# Shaping a minibinder against a DUF4369 protein

The starting design is a 68-residue minibinder whose first and third helices lie against the strands of its target, a DUF4369 domain-containing protein from Flammeovirgaceae. All structures and binding effects here are computed, not measured.

Target: MKKFLLLFSLLIPLLGFSQEIQEDEITKTELLLELNSKLYYFHRVNGVISCSNDGKMVLNGVVIDLLNSEIGYQTSEDGQDHFIYFMTTDNSESYTFTHEGEVLFKTNNVLHPIKNQEQAVELVILFNFLKGFYTVN

Starting binder: SEMIDFEEFYDIFEPPMQGFPPGTLKRIKDDFDELAKENDGLLTIEEAIELFKNRFKIILESSSQQHQ

This is the structural model for those sequences.
């Protein structure tokens, strides 16, 4: 009986650890679903994103390293055009554009048009939350 | 080196330009046509890449940037 209770006490910490990892993956999955839904609705075209476990995100055929990214929004001088942007923080040409399965070139920035400033701000907040899953505390 | 017209340029670079406003797309078209004048409406793939990258830089530099 007492040996069986010791086995239970050793298993409880392992289950807690596994549960925490599983909760992070569920939350990230929900965030990616929300981002894909909002990109489709705000943009109306093939804004489907995927993100690897090492923080490489594919958006509109471009592979973006989220950990090396500043994520923001901008509005044109006339107030009519709104964009979210991704820019490498070190000015490296680390984003890759792929065409038909081959890397065509590398760049240090990506823009994505958004309908209005409120929607752009919302997306920037969500993309920064996504980046946070890969950032070491 | 292989040369491309604007239709081929658009087919290659359309994914990262998805949803761009008509005015921005027109500027890209005008940039293409101006550069391609010397070669009967054609650019090398390298020229097309530089045109594309420079247009993005111009957009970023000509607007106020905000981030959180």
């Amino acid at each position: 009986m007492k040996k069986f209770l010791l086995l239970f006490s050793l298993l409880i910490p392992l289950l807690g650890f596994s549960q925490e990892i599983q909760e992070d993956e569920i939350t990230k999955t929900e965030l990616l679903l929300e981002l894909n839904s909002k990109l489709y609705y705000f943009h109306r075209v093939n804004g489907v994103i995927s993100c690897s476990n090492d923080g490489k995100m594919v958006l509109n055929g471009v592979v973006i390293d989220l950990l090396n990214s500043e994520i923001g929004y901008q509005t044109s001088e006339d107030g009519q055009d709104h964009f979210i942007y991704f820019m490498t923080t070190d000015n490296s040409e680390s984003y890759t554009f792929t065409h038909e399965g081959e890397v065509l070139f590398k760049t240090n920035n990506v823009l994505h048009p958004i309908k209005n400033q409120e929607q752009a701000v919302e997306l920037v907040i969500l993309f920064n939350f996504l980046k946070g899953f890969y950032t070491v505390n | 080196s292989e040369m491309i017209d604007f239709e081929e340029f658009y087919d290659i670079f359309e994914p990262p330009m998805q949803g761009f406003p008509p005015g921005t797309l027109k500027r890209i078209k005008d940039d293409f046509d101006e550069l391609a004048k010397e070669n009967d409406g054609l650019l090398t793939i390298e020229e097309a890449i530089e045109l594309f990258k420079n247009r993005f830089k111009i957009i970023l530099e000509s607007s106020s940037q905000q981030h959180q």

The binder's Phe13, Ile49 and Phe52 gather around target Phe105, while its Lys53 pairs with target Glu93. Binder Phe20, in a loop, and Ile59 and Leu60, in helix 3, cover a second patch around target Phe83 and Leu111. Each mutant is compared with its parent, the best design so far.

## Lys53Asp

Does Lys53Asp weaken or strengthen the binder's grip?

Prediction: It weakens it greatly.

Lys53 forms a salt bridge with target Glu93, hydrogen-bonds to the Lys106 backbone and lies against Phe105 and Thr107. Aspartate is shorter and oppositely charged, so it probably forfeits these interactions, although the mutant cannot be placed reliably on the target.

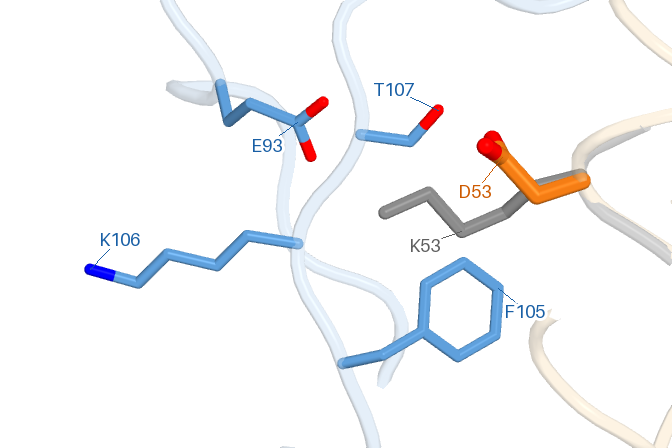
Lys53Asp overlaid on the parent's pose, with the old side chain gray, the new one orange, and target Glu93, Phe105, Lys106 and Thr107 blue. Each close-up shows one of several predicted models, with close polar atoms joined by dashes; some don't hold up in repeat predictions, and the text doesn't count them.

## Phe20Trp

Is Phe20Trp better, worse or a tie?

Prediction: Worse.

Phenylalanine rests on target Phe83 and Pro113, whereas tryptophan only grazes Leu111 and Pro113. Binder Gln18 also loses its backbone hydrogen bond to target His43. The larger ring seems to fit this parent's loop poorly.

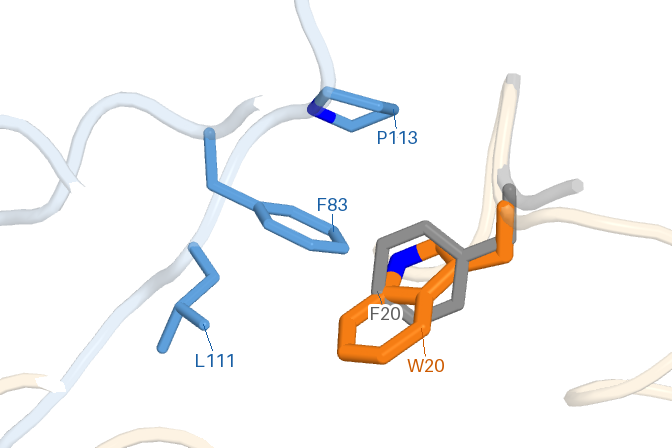
Phe20Trp beside target Phe83, Leu111 and Pro113.

## Pro21Ser + Ala48Gly

Will the target be bound less tightly after Pro21Ser + Ala48Gly?

Prediction: No, more tightly, and this becomes the parent.

Proline hardly reaches target Asp81; serine hydrogen-bonds to it through both backbone and side chain, and touches Gln80. The binder shifts, bringing its Pro15, Phe20 and Gln66 against target Asn60, Asp81 and Glu77, respectively. Position 48 has no lasting contact before or after. Serine's hydroxyl and backbone NH suit a carboxylate, but neither substitution is tested alone.

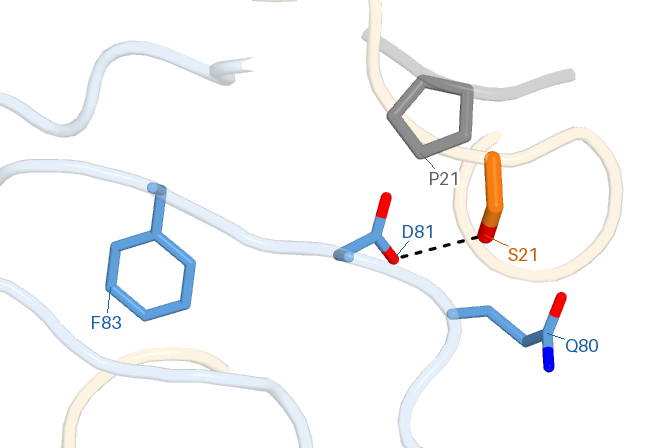
Pro21Ser beside target Gln80, Asp81 and Phe83.

## Ile12Val + Phe52Tyr

Is Ile12Val + Phe52Tyr a better binder than the parent?

Prediction: No, a poorer one.

Position 12 still meets target His99, and position 52 target Phe105, though binder Gln66 leaves target Glu77. A lost methyl group or an awkwardly buried hydroxyl could matter, but the contacts offer no clear explanation.

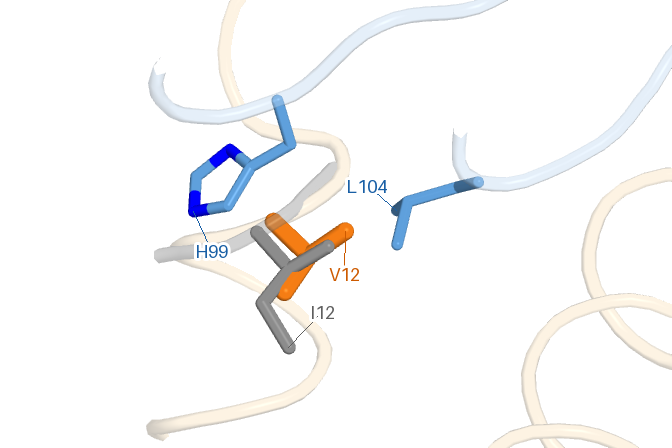
Ile12Val beside target His99 and Leu104.

## Pro15Gln + Leu60Val

Does Pro15Gln + Leu60Val loosen or tighten the grip?

Prediction: It loosens it sharply.

Leucine reaches target Tyr85, Met87 and Leu111, while the shorter valine merely brushes Gln74 and Phe83. Glutamine gives up proline's contact with target Asn60, and binder Pro16 parts from target Phe97. Poorer packing at either site could be responsible.

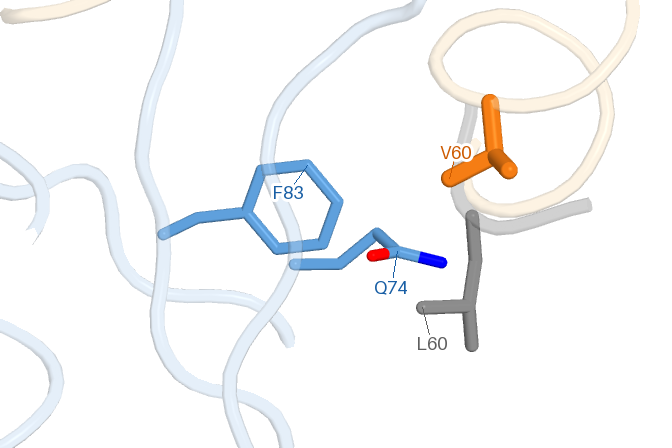
Leu60Val beside target Gln74 and Phe83, with the parent overlaid on the new pose.

## His67Asn

Would you tag His67Asn as better, worse or a tie?

Prediction: A tie, so the parent stays.

Histidine skims target Gln74 and Thr75, and asparagine hydrogen-bonds to Gln74. At the helix tip, that bond may simply replace one with water.

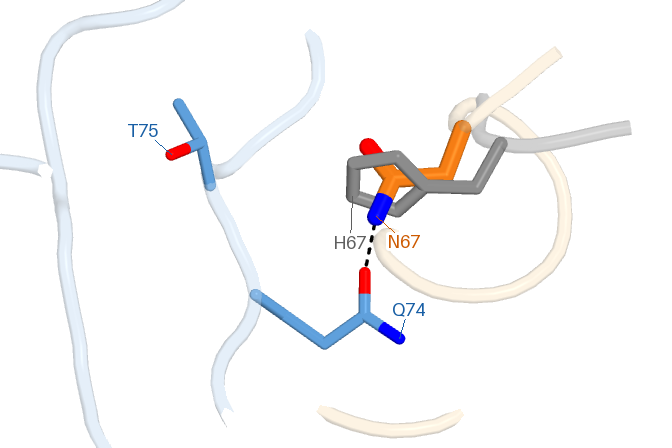
His67Asn beside target Gln74 and Thr75.

## Phe20Tyr

Will the target be held less tightly after Phe20Tyr?

Prediction: Yes, far less tightly.

The ring keeps target Pro113 but trades Asp81 and Leu111 for Phe83. Binder Leu60 loses target Tyr85, and binder Gln66 loses target Glu77. Accommodating the hydroxyl may disturb the fit well beyond the loop.

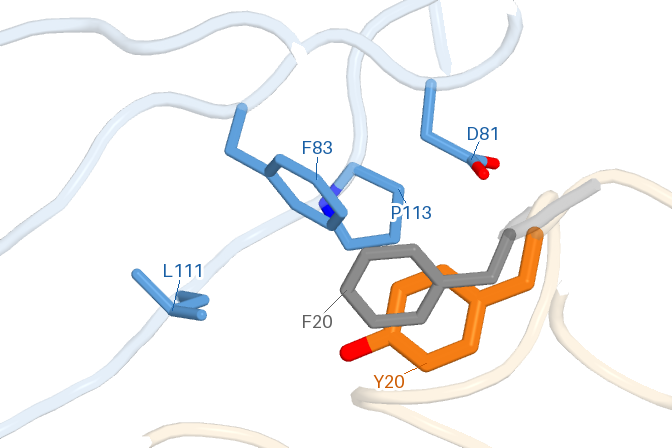
Phe20Tyr beside target Asp81, Phe83, Leu111 and Pro113.

## Phe13Tyr + Pro15Arg

Does Phe13Tyr + Pro15Arg bind better than the parent?

Prediction: No, much more poorly.

Tyrosine keeps target Phe105 but loses Phe97, and arginine leaves target Asn60 without finding another partner. Helix 3 rearranges too: despite some new contacts, its Ile59 and Leu60 both lose target Leu111. Either added polarity or the loss of proline's rigidity might unsettle the interface.

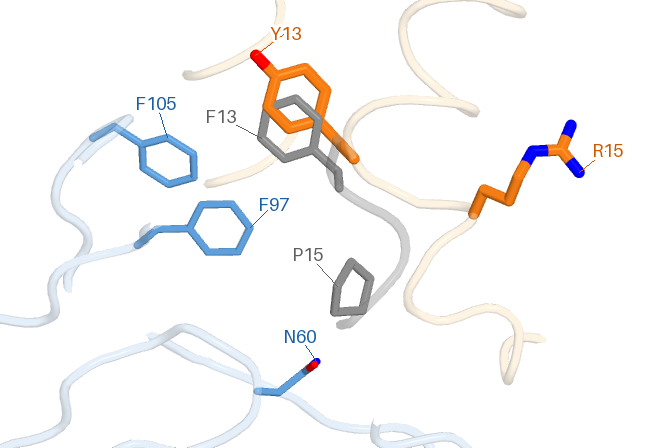
Phe13Tyr + Pro15Arg with target Asn60, Phe97 and Phe105.

## Ser64Met

Does Ser64Met weaken or strengthen the grip?

Prediction: It strengthens it, and Met64 is carried forward.

Serine hydrogen-bonds to target Gln74. Methionine gives up those bonds but lies along Gln74 and extends to target Met87. Burying a long, flexible nonpolar side chain apparently outweighs the lost polar interactions.

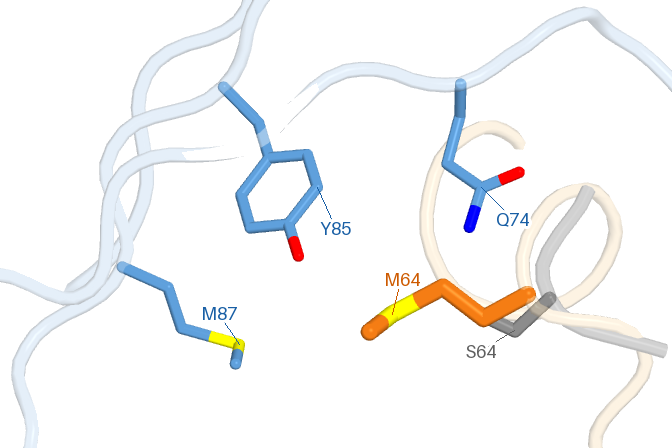
Ser64Met beside target Gln74, Tyr85 and Met87.

## Gln18Arg + Phe20Leu

Which tag fits Gln18Arg + Phe20Leu: better, worse or tie?

Prediction: Worse.

Position 18 exchanges contact with target Val45 for hydrogen bonds to His43 and Arg44. Leucine keeps target Pro113 and gains Phe83, but loses Asp81 and Leu111. Binder Phe13 and Pro16 also lose target Leu104 and Phe97, respectively. The new bonds seem not to repay the lost packing.

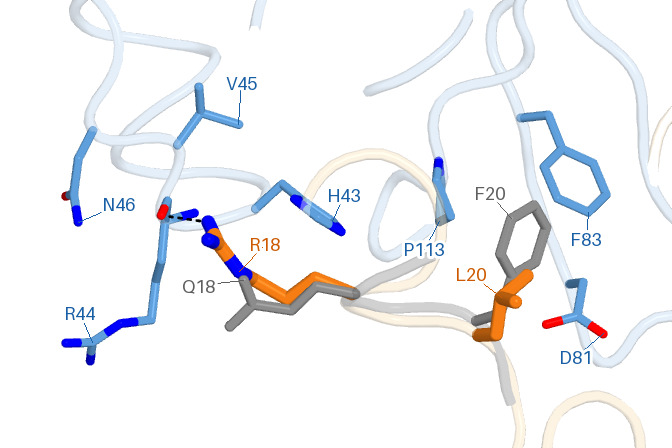
Gln18Arg + Phe20Leu with target His43, Arg44, Val45, Asp81, Phe83 and Pro113.

## Phe13Asp + Ile45His

Is the target bound less tightly after Phe13Asp + Ile45His?

Prediction: Yes, much less tightly.

Phe13 nestles among target Phe97, Leu104 and Phe105, whereas aspartate scarcely reaches the target. Histidine loses isoleucine's light touch on Leu104, and binder Ile12, Pro16 and Ile49 shed contacts as well. A charge facing this greasy patch is plausibly costly, though its effect is not isolated.

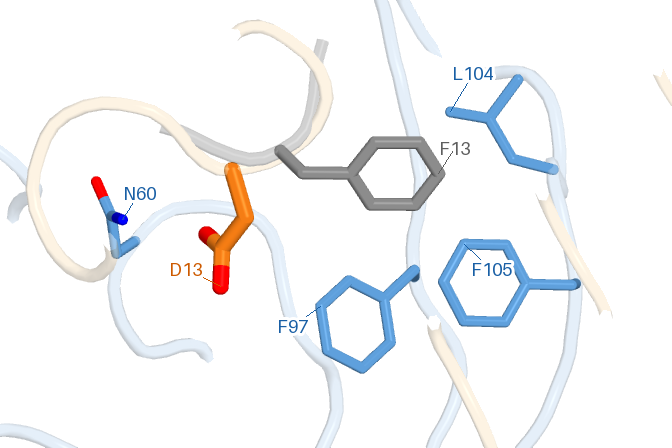
Phe13Asp beside target Asn60, Phe97, Leu104 and Phe105.

## Ile49Phe + Ser63Ala

Is the Ile49Phe + Ser63Ala version a better binder than the parent?

Prediction: No, it is poorer.

Both positions keep their target partners: Leu104 and Phe105 for 49, Gln74 and Phe83 for 63. However, binder Phe13 loses target Leu104, and binder Leu60 loses target Asn109. The bulkier ring may crowd its neighbours, but the pair leaves the cause open.

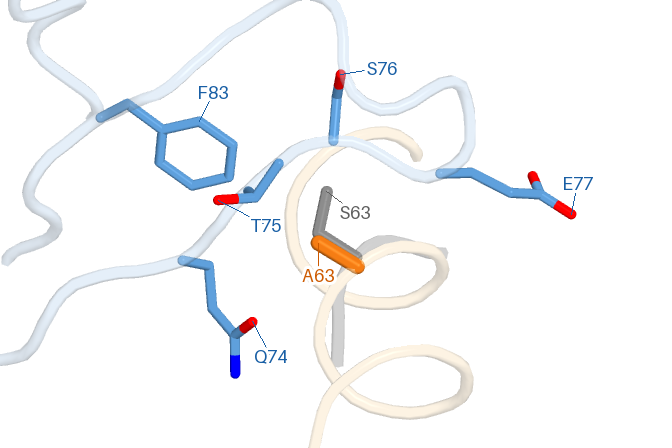
Ser63Ala beside target Gln74, Ser76 and Phe83.

## Ser21Pro + Ser63Asn

Is the grip weaker or stronger with Ser21Pro + Ser63Asn?

Prediction: Far weaker.

Proline touches target Pro113 but cannot donate serine's hydrogen bonds to Asp81, which also loses its contacts with binder Phe20 and Thr24. Asparagine trades target Phe83 for Ser76 and a backbone hydrogen bond to Gln74. The result is consistent with an important network around Asp81, though position 63 may contribute.

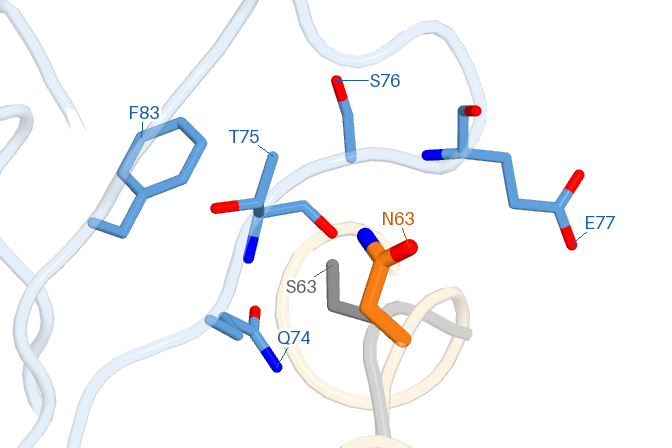
Ser63Asn beside target Gln74, Ser76 and Phe83.

## Pro15Glu + Leu60Ile

Does Pro15Glu + Leu60Ile come out better, worse or tied?

Prediction: Far worse.

Glutamate still meets target Asn60. Isoleucine retains target Tyr85, Asn109 and Leu111, and even adds Met87. The contacts do not explain this large drop.

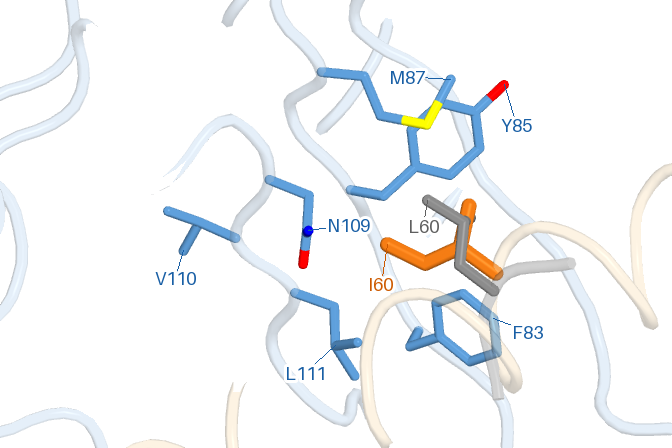
Leu60Ile beside target Tyr85, Met87, Asn109 and Leu111.

## Phe20Trp + Ser63Ala

Will the target be bound less tightly after Phe20Trp + Ser63Ala?

Prediction: No, more tightly, and both substitutions are kept.

Tryptophan retains target Asp81, Leu111 and Pro113 and adds Phe83, which binder Leu60 now reaches too. Alanine, a good helix former, preserves serine's contacts with target Gln74 and Phe83.

Each substitution has already appeared in a poorer mutant. The shifted pose may now give tryptophan room, or Ala63 or Met64 may help it settle; these possibilities are not separated.

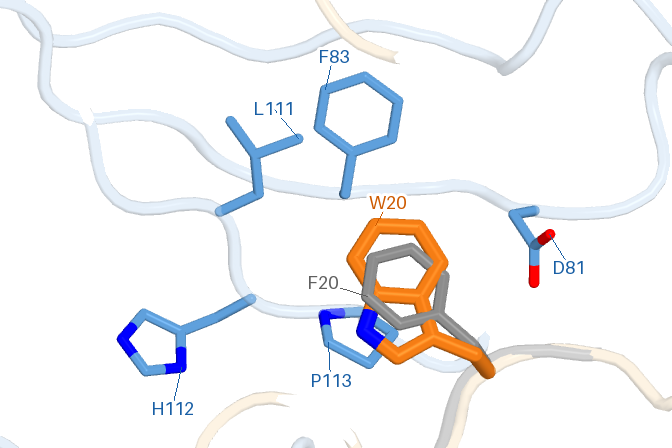
Phe20Trp beside target Asp81, Phe83, Leu111 and Pro113.

## Pro15Arg + Phe56Gln

Is Pro15Arg + Phe56Gln a better binder than the parent?

Prediction: No, they are on par, and the parent stays.

Glutamine takes over phenylalanine's contact with target Leu111, while arginine leaves target Asn60. Target Phe97 loses binder Pro16 but gains binder Phe52, and binder Ile49 slips off target Leu104. Gains and losses may roughly cancel.

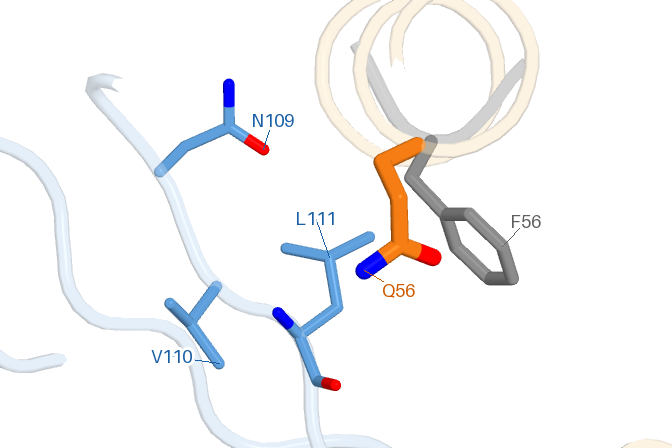
Phe56Gln beside target Asn109, Val110 and Leu111.

## The resulting design

The best design carries Phe20Trp + Pro21Ser + Ala48Gly + Ser63Ala + Ser64Met. It is predicted to bind far better than the start, with a confidently modelled interface.

Final binder: SEMIDFEEFYDIFEPPMQGWSPGTLKRIKDDFDELAKENDGLLTIEEGIELFKNRFKIILESAMQQHQ

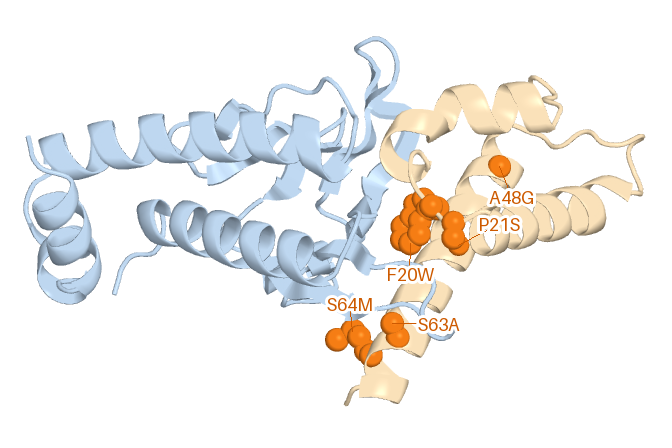
The final complex, with the target pale blue, the binder pale orange and the substituted side chains as orange spheres.

## What this target wants

The predictions favor nonpolar cover for two patches. The target's Phe97, Leu104 and Phe105 suit binder phenylalanines at 13 and 52 and isoleucine at 49. The patch formed by target Phe83, Tyr85, Met87, Leu111 and Pro113 suits binder Ile59, Leu60, a small residue at 63 and the long Met64. Position 20 fares best with phenylalanine or, in the final setting, tryptophan.

They also favor polar anchors on the target's acidic residues: binder Lys53 for Glu93, and binder Ser21 and Thr24 for Asp81. Binder Arg27 pairs with target Asp78 as well, though its contribution is untested.

The clearest things to avoid are aspartate at 53 and tyrosine at 20. Making 13 more polar or replacing Leu60 with valine or isoleucine also looks unfavorable, although that evidence comes from paired substitutions. An extra hydrogen bond at the helix tip brings no predicted gain, whereas nonpolar reach toward target Met87 from position 64 does.